The target is a bacterial protein annotated as containing a putative thioesterase domain.

Target sequence: MFVQKENVIENKNELKLKAKELENFIRYNIPMTDYLDISIKELKPYSIIVSAPLKPNGNHYGTVFGGSISTLGIVSCWALLHQKMIDDSVKGILVIQQSNTEFLRPARGEFEARCNSLDESSWQQFMDDFALKGKAKKMMRSELYCGEELIAVMEGNYTALGKAR

Starting minibinder sequence: SKFERDMKEFKELAEGEEGKEIRKLLKEIEKEVEKVEDISPFENVFYSAIYEIKKGNYKEAEKLAKILLKKLKKKNS

This is the structural model for those sequences.
């Protein structure tokens, strides 16, 4: 078997492993996400896609429960920031302080949250703020889809707080 | 601490024949954790291993425990 020192292909495998570890971490530490049956479909340096099936998330109308939609949006943004904090050694407690979800249309199947409202410059600002002030804030946005249809938009104000524990 | 309570749970889940190799790994992991100032970078893999053993997936939990130990030793080297 050829072993490649450059590791370009290994970076793709490393991202898949990171996604699985993050998924299991979330399910273990936030048990409702295990019940929602979440999956991290994609994890990139500045974006994430998290999905969930209809079955545990249905309502009495046979559509996706609004609470599950909002939860998936919140979790997607939290998961991305959490992973960035791990990767770049931002030692803090990550909380959401406000969230708003606009529900646009019903969904009758698997749904996913796509969070791509982070980029290199905004992440660097987040880290600089944390280093300077012991806290950092970021408004995050997640778009919820069922198939190719946008079903909801979640925006949340997240805060990392420095804590020695 | 939560980590200490969860490590205790991990050990309890690894009791029995199927957890034999995991118990050996956990002994080494604890030794390495004592050297670490901040365990945050290791928590995803640590909790992933606990999640798998709780589901009865001992082979996957063992693989994750090996990964965790390797990361800890690299940090402490």
């Amino acid at each position: 078997m050829f072993v490649q020192k450059e590791n370009v292909i290994e970076n793709k495998n490393e991202l898949k492993l990171k996604a699985k570890e993050l998924e299991n971490f979330i399910r273990y530490n936030i048990p409702m996400t295990d019940y929602l049956d979440i999956s991290i479909k994609e994890l990139k340096p500045y974006s994430i896609i998290v999905s969930a099936p209809l079955k545990p998330n249905g309502n009495h109308y046979g559509t996706v429960f609004g609470g599950s939609i909002s939860t998936l949006g919140i979790v997607s943004c939290w998961a991305l920031l959490h992973q960035k904090m791990i990767d770049d050694s931002v030692k803090g407690i990550l909380v959401i302080q406000q969230s708003n979800t606009e529900f646009l249309r019903p969904a009758r199947g698997e749904f996913e949250a796509r969070c791509n409202s982070l980029d290199e410059s905004s992440w660097q600002q987040f880290m600089d703020d944390f280093a300077l002030k012991g806290k950092a804030k970021k408004m995050m946005r997640s778009e919820l889809y069922c198939g190719e249809e946008l079903i909801a938009v979640m925006e949340g104000n997240y805060t990392a707080l420095g804590k020695a524990r | 601490s939560k980590f200490e309570r969860d490590m205790k749970e991990f050990k309890e889940l690894a009791e029995g024949e199927e957890g034999k190799e995991i118990r050996k790994l956990l002994k080494e992991i604890e030794k390495e954790v004592e050297k670490v100032e901040d365990i945050s970078p290791f928590e995803n893999v640590f909790y992933s291993a606990i999640y798998e053993i709780k589901k009865g997936n001992y082979k996957e939990a063992e693989k994750l425990a090996k990964i965790l130990l390797k990361k800890l030793k690299k940090k402490n080297s």

Every structure and binding outcome described here is a computational prediction, and none comes from an experiment.

## Lys73 to Arg

The binder's Lys73, in helix 4, makes no lasting contact with the target. What is the predicted outcome of changing it to Arg?

No meaningful shift, so the starting design remains the incumbent, the best design so far. Arg73 finds no steady partner either, and exchanging positive side chains outside the interface probably changes little.

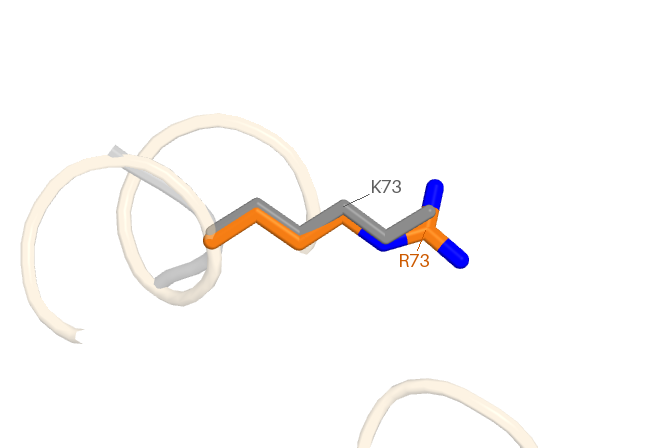
Lys73 to Arg, with the old side chain gray and the new one orange; target residues, blue in these close-ups, are too distant to appear here. Dashes in these pictures mark polar contacts in a single prediction; a bond that most other predictions lack is treated as absent in the text.

## Pro41 to Phe

Pro41, in the binder's helix 3, only grazes the target's Ile86. Does Pro41 to Phe weaken the interaction?

No, predicted binding is essentially unaffected, and Pro41 stays. The Phe ring lies against target residues Ile86, Ser89, Val90 and Lys91. These added contacts bring no evident gain, so touching more of the target is not enough in itself.

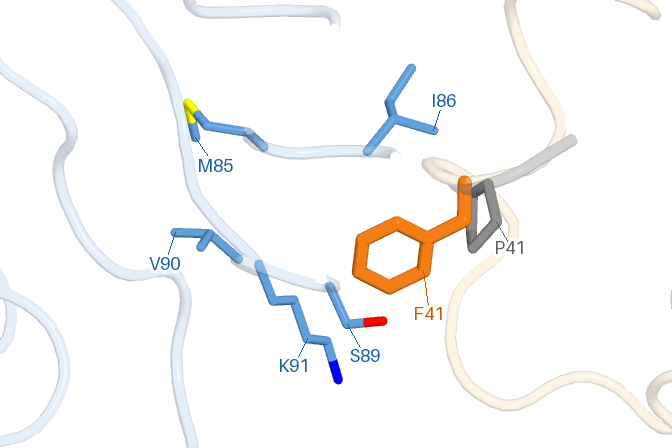
Pro41 to Phe, with target residues Met85, Ile86, Ser89, Val90 and Lys91.

## Asp38 to Asn

Asp38, in a binder loop, rests against the target's Lys91. True or false: the Asp38 to Asn variant and the incumbent bind about equally?

False; the variant is predicted to bind better and becomes the incumbent. Asn38 keeps the Lys91 contact and adds a hydrogen bond to the backbone of target Ser89. An amide can donate a hydrogen bond where a charged carboxylate cannot, which may explain why Asn suits this target loop.

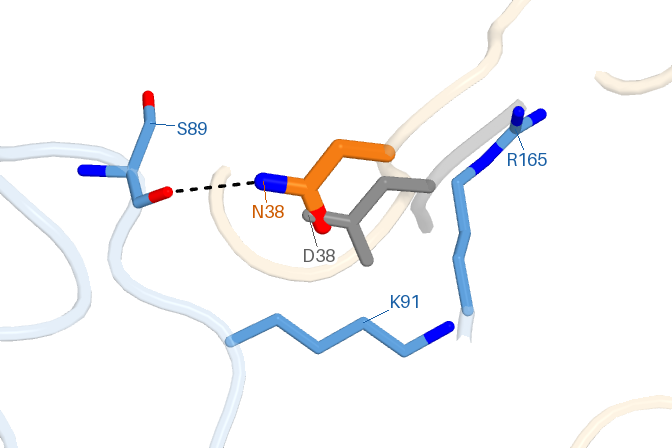
Asp38 to Asn, with target residues Ser89, Lys91 and Arg165.

## Asn44 to Gln

Asn44, in binder helix 3, sits against the target's Glu21 and Phe25 and hydrogen-bonds to its His82 and Gln83. Is Asn44 to Gln favourable or unfavourable?

Strongly unfavourable in the prediction, so Asn44 stays. Gln44 contacts target Leu22, Phe25 and Ile86 and still bonds to Gln83, but no longer to His82. A salt bridge from binder Lys71 to target Glu21 also disappears. The extra methylene probably carries the amide beyond the spot where it can engage both partners.

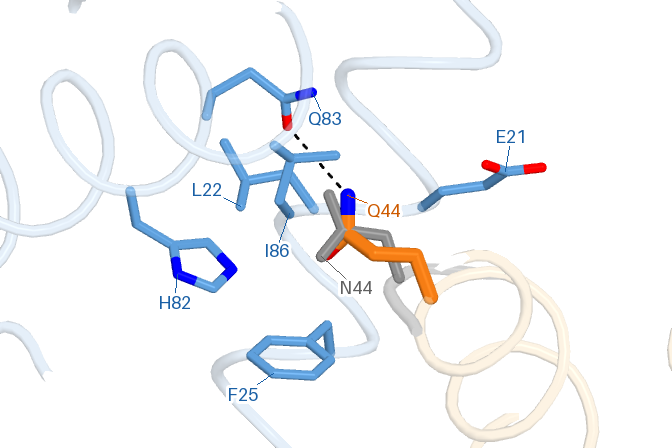
Asn44 to Gln, with target residues Glu21, Leu22, Phe25, His82, Gln83 and Ile86.

## Lys54 to Ile

Lys54, in binder helix 3, just brushes the target's Tyr28. How does binding shift, if at all, with Lys54 to Ile?

Predicted binding shifts sharply downward, and the incumbent stands. The variant cannot be placed reliably on the target, and the faint original contact does not explain so large a loss.

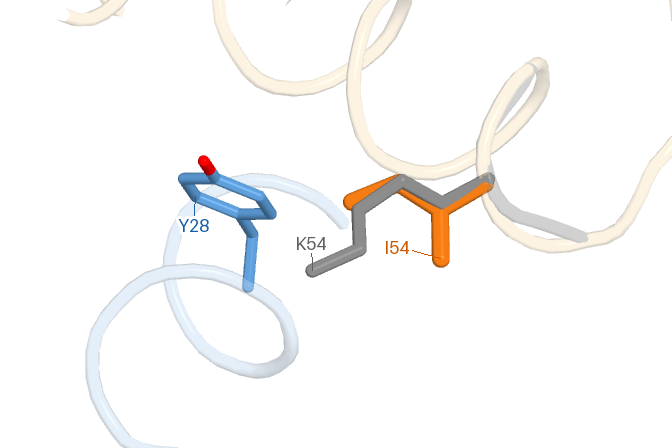
Lys54 to Ile beside target Tyr28, with the variant superimposed on the earlier design's pose.

## Tyr51 to Leu

The binder's Tyr51, in helix 3, lies against target Asn24, Arg27, Tyr28 and Asp34, and hydrogen-bonds to Arg27 and Asp34. What comes of Tyr51 to Leu?

A large reduction in predicted binding, so Tyr51 is retained. No trustworthy arrangement of the complex emerges. Leu lacks both the broad ring and the hydroxyl, so it presumably can neither span this patch nor satisfy its charged side chains.

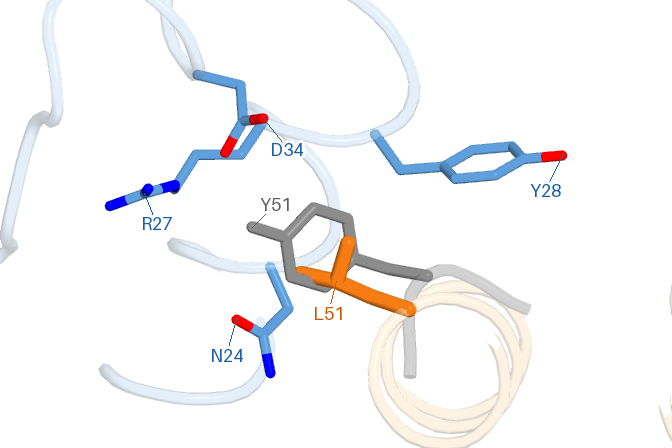
Tyr51 to Leu, with target residues Asn24, Arg27, Tyr28 and Asp34.

## Asn44 to His

The binder's Asn44 links target His82 and Gln83 through hydrogen bonds while touching Glu21 and Phe25. Does Asn44 to His weaken the interaction?

Yes, it weakens the modelled interaction and is not kept. His44 holds on to Phe25 and His82 but gives up the Gln83 bond, and binder Lys71 again loses its salt bridge to target Glu21. The rigid ring seems unable to reproduce the bonding geometry of the small amide.

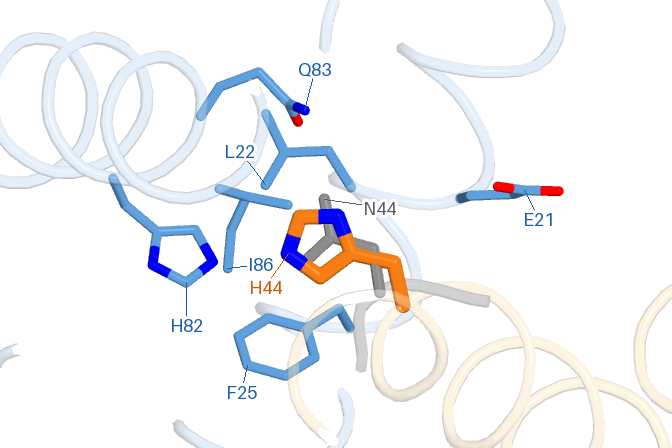
Asn44 to His, with target residues including Phe25, His82 and Gln83.

## Ile50 to Phe

Ile50, in binder helix 3, nestles against the target's Tyr28. Is it true that Ile50 to Phe leaves binding about equal to the incumbent's?

No; the variant is predicted to bind far worse, and Ile50 stays. Its position on the target is too uncertain to assign contacts. One possibility is that the larger ring crowds target Tyr28, which binder Tyr47 and Tyr51 already flank.

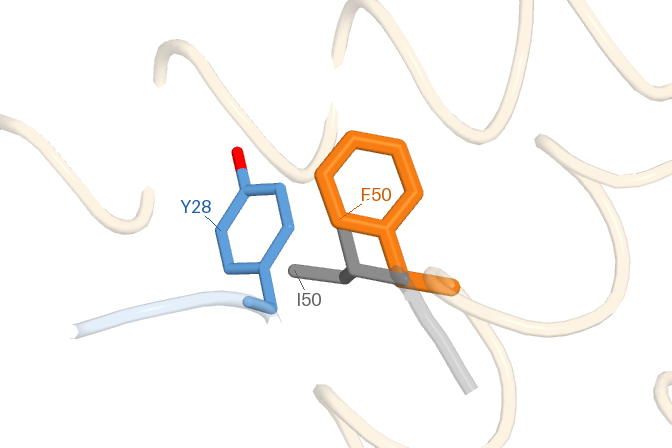
Ile50 to Phe, with target residue Tyr28.

## Glu43 to Leu

Glu43, in binder helix 3, makes only glancing contact with the target's Phe25. Does Glu43 to Leu count as favourable or unfavourable?

Favourable for computed binding, and this variant becomes the incumbent. Leu43 only skims target Phe25 and Ile86, so direct contacts hardly account for the gain. It may help simply to remove a charge from beside these nonpolar side chains.

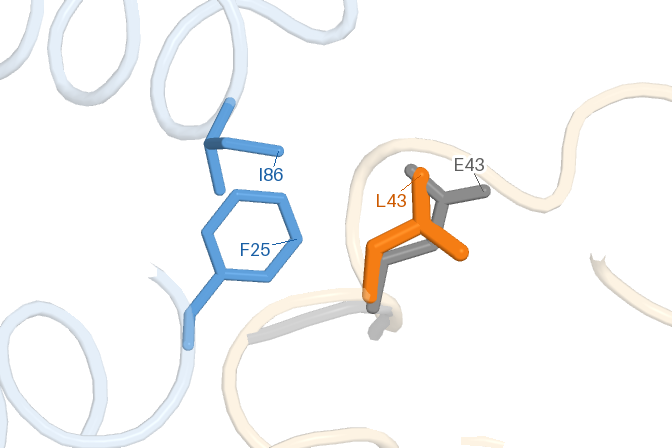
Glu43 to Leu, with target residues Phe25 and Ile86.

## Asp6 to Lys

Asp6, in binder helix 1, lightly touches the target's Tyr28 and Asn29. Which way, if any, does binding move with Asp6 to Lys?

It moves steeply downward in the prediction, so Asp6 stays. Lys6 leans on target Tyr28 and hydrogen-bonds to it, but binder Lys2 loses its bond to target Asn29. Farther away, target Ser89 loses both its backbone bond with binder Asn38 and its contact with binder Pro41. Reversing the charge may nudge the whole binder out of position, at a cost exceeding the local gain.

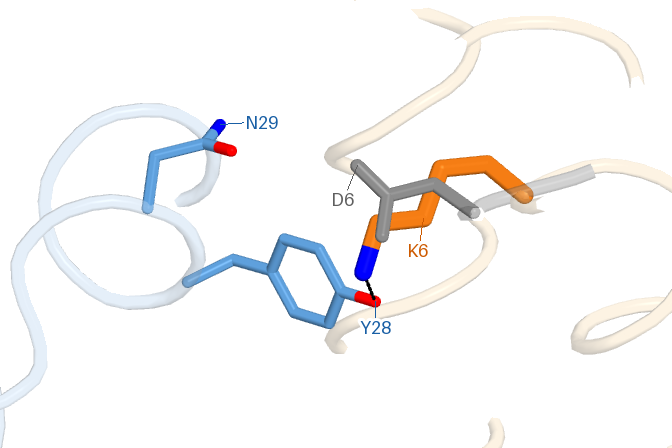
Asp6 to Lys, with target residues Tyr28 and Asn29.

## Asn38 to Ser

The binder's loop residue Asn38 bonds to the backbone of target Ser89 and rests on target Lys91. What is the outcome of Asn38 to Ser?

A large drop in expected binding, and the incumbent holds. Ser38 scarcely reaches Lys91, the backbone bond is gone, and binder Pro41 no longer sits against Ser89. Ser can donate a hydrogen bond too, but is probably too short to make this one.

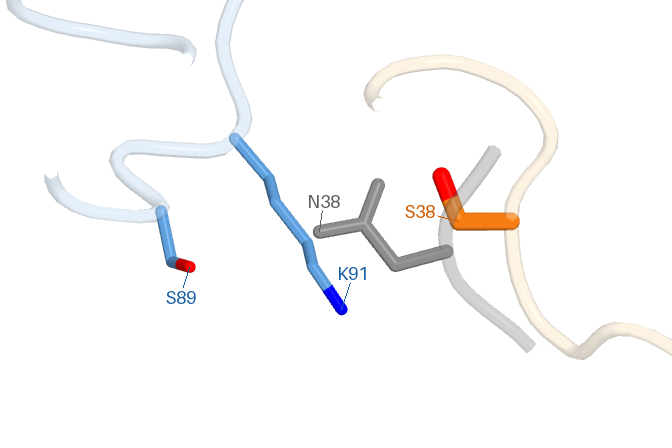
Asn38 to Ser, with target residues Ser89 and Lys91.

## Ser40 to Thr

Ser40, early in binder helix 3, has only marginal contact with target Ile86, Val90 and Lys91. Does Ser40 to Thr loosen the interaction?

No, the interaction is predicted to tighten, making this variant the incumbent. Thr40 settles against target Ile86 and Ser89, and binder Asn44 gains contact with Ile86, although binder Asn38 comes off Lys91. The added methyl group likely fills a small gap while the hydroxyl is preserved.

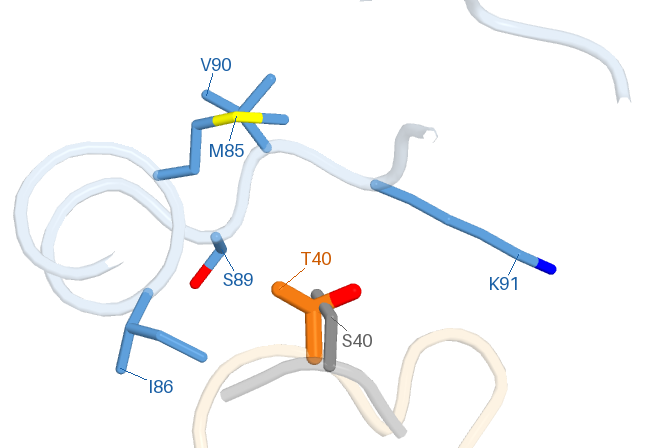
Ser40 to Thr, with target residues Met85, Ile86, Ser89, Val90 and Lys91.

## Asn44 to Glu

The binder's Asn44 now touches target Glu21, Phe25 and Ile86 and still bonds to His82 and Gln83. True or false: the Asn44 to Glu variant binds about as well as the incumbent?

False; its computed binding is far worse, and it is set aside. Glu44 keeps Phe25 and the His82 bond, but loses Gln83 and brings a negative charge close to Glu21. Binder Asn38 and Thr40 lose their hold on the target's Ile86 and Ser89 region, though binder Asp6 gains packing and a hydrogen bond with target Tyr28. Charge repulsion probably compounds the excess length suspected with Gln.

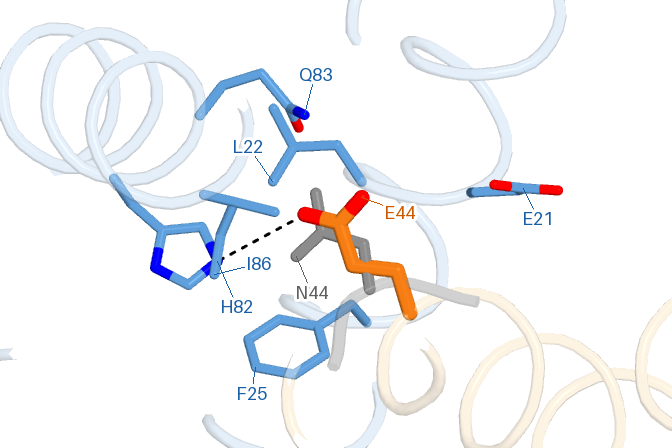
Asn44 to Glu, with target residues including Glu21, Phe25, His82 and Gln83.

## Thr40 to Ile

The binder's Thr40 fits against target Ile86 and Ser89. Would Thr40 to Ile be favourable or unfavourable?

Very unfavourable for predicted binding, so Thr40 stays. Ile40 contacts target Ile86 and Lys91 but not Ser89, and binder Asn44 loses its contact with Ile86. Ile branches as Thr does, so its extra bulk or missing hydroxyl is the likely cause.

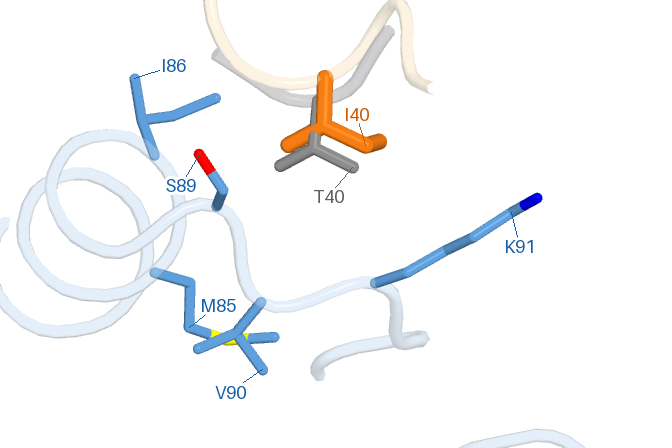
Thr40 to Ile, with target residues including Ile86, Ser89 and Lys91.

## Thr40 to Tyr

With binder Thr40 still seated on target Ile86 and Ser89, how does binding shift, if at all, on changing Thr40 to Tyr?

It shifts downward in the model, and the incumbent is unchanged. Tyr40 spreads over target Met85, Ile86, Val90 and Lys91 and hydrogen-bonds to the backbone of Gly92, while binder Asp6 gains a bond to target Tyr28. These additions do not explain the decline, although Tyr, like Ser and Ile here, lacks the Ser89 contact that Thr makes.

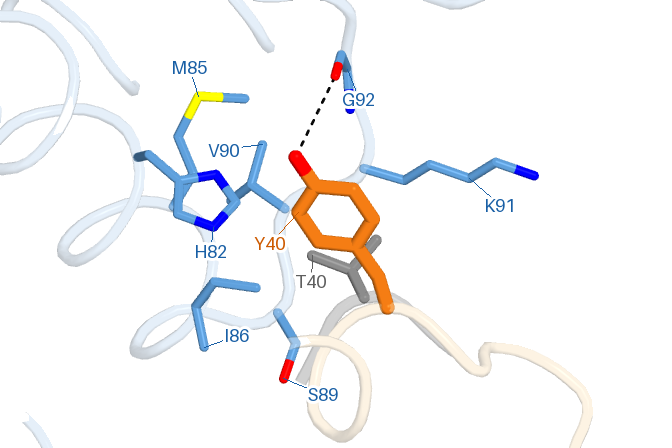
Thr40 to Tyr, with target residues including Met85, Ile86, Ser89, Val90, Lys91 and Gly92.

## What does this target want from a binder?

The best design overall carries three substitutions, Asp38 to Asn, Ser40 to Thr and Glu43 to Leu. It is predicted to bind far better than the starting design, with a confidently modelled interface.

Final sequence: SKFERDMKEFKELAEGEEGKEIRKLLKEIEKEVEKVENITPFLNVFYSAIYEIKKGNYKEAEKLAKILLKKLKKKNS

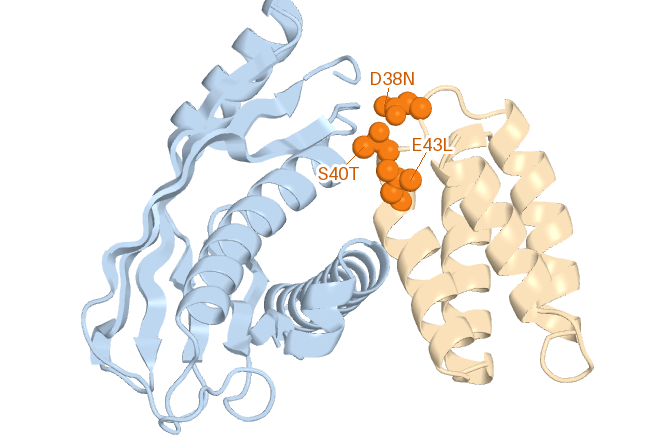
The whole final complex, with the target pale blue, the binder pale orange and the side chains that differ from the start as orange spheres.

The predictions favor an interface carried by binder helix 3. Position 44 calls for Asn, the only residue tried there that bonds to both target His82 and Gln83. Position 51 suits Tyr, an aromatic that can bond to target Arg27 and Asp34, while binder Tyr47 and a modestly sized Ile50 help enclose target Tyr28. Further polar links, untested by substitution, join binder Ser48 and Glu52 to target Asn24, binder Lys55 to target Asp34, and binder Lys2 and Glu9 to target Asn29 and Tyr28, respectively.

Near the target's Ile86 and Ser89, the predictions favor an amide at binder position 38, a small, branched, hydroxyl-bearing Thr at 40, and nonpolar Leu over Glu at 43. They argue against longer or acidic side chains at 44, extra bulk at 40 or 50, Ser at 38 and Leu at 51. Binder Asp6 and Lys54 also deserve caution despite their light contacts, since Lys and Ile, respectively, are costly there. Extra contacts alone, as with Phe41 or Tyr40, do not ensure better predicted binding.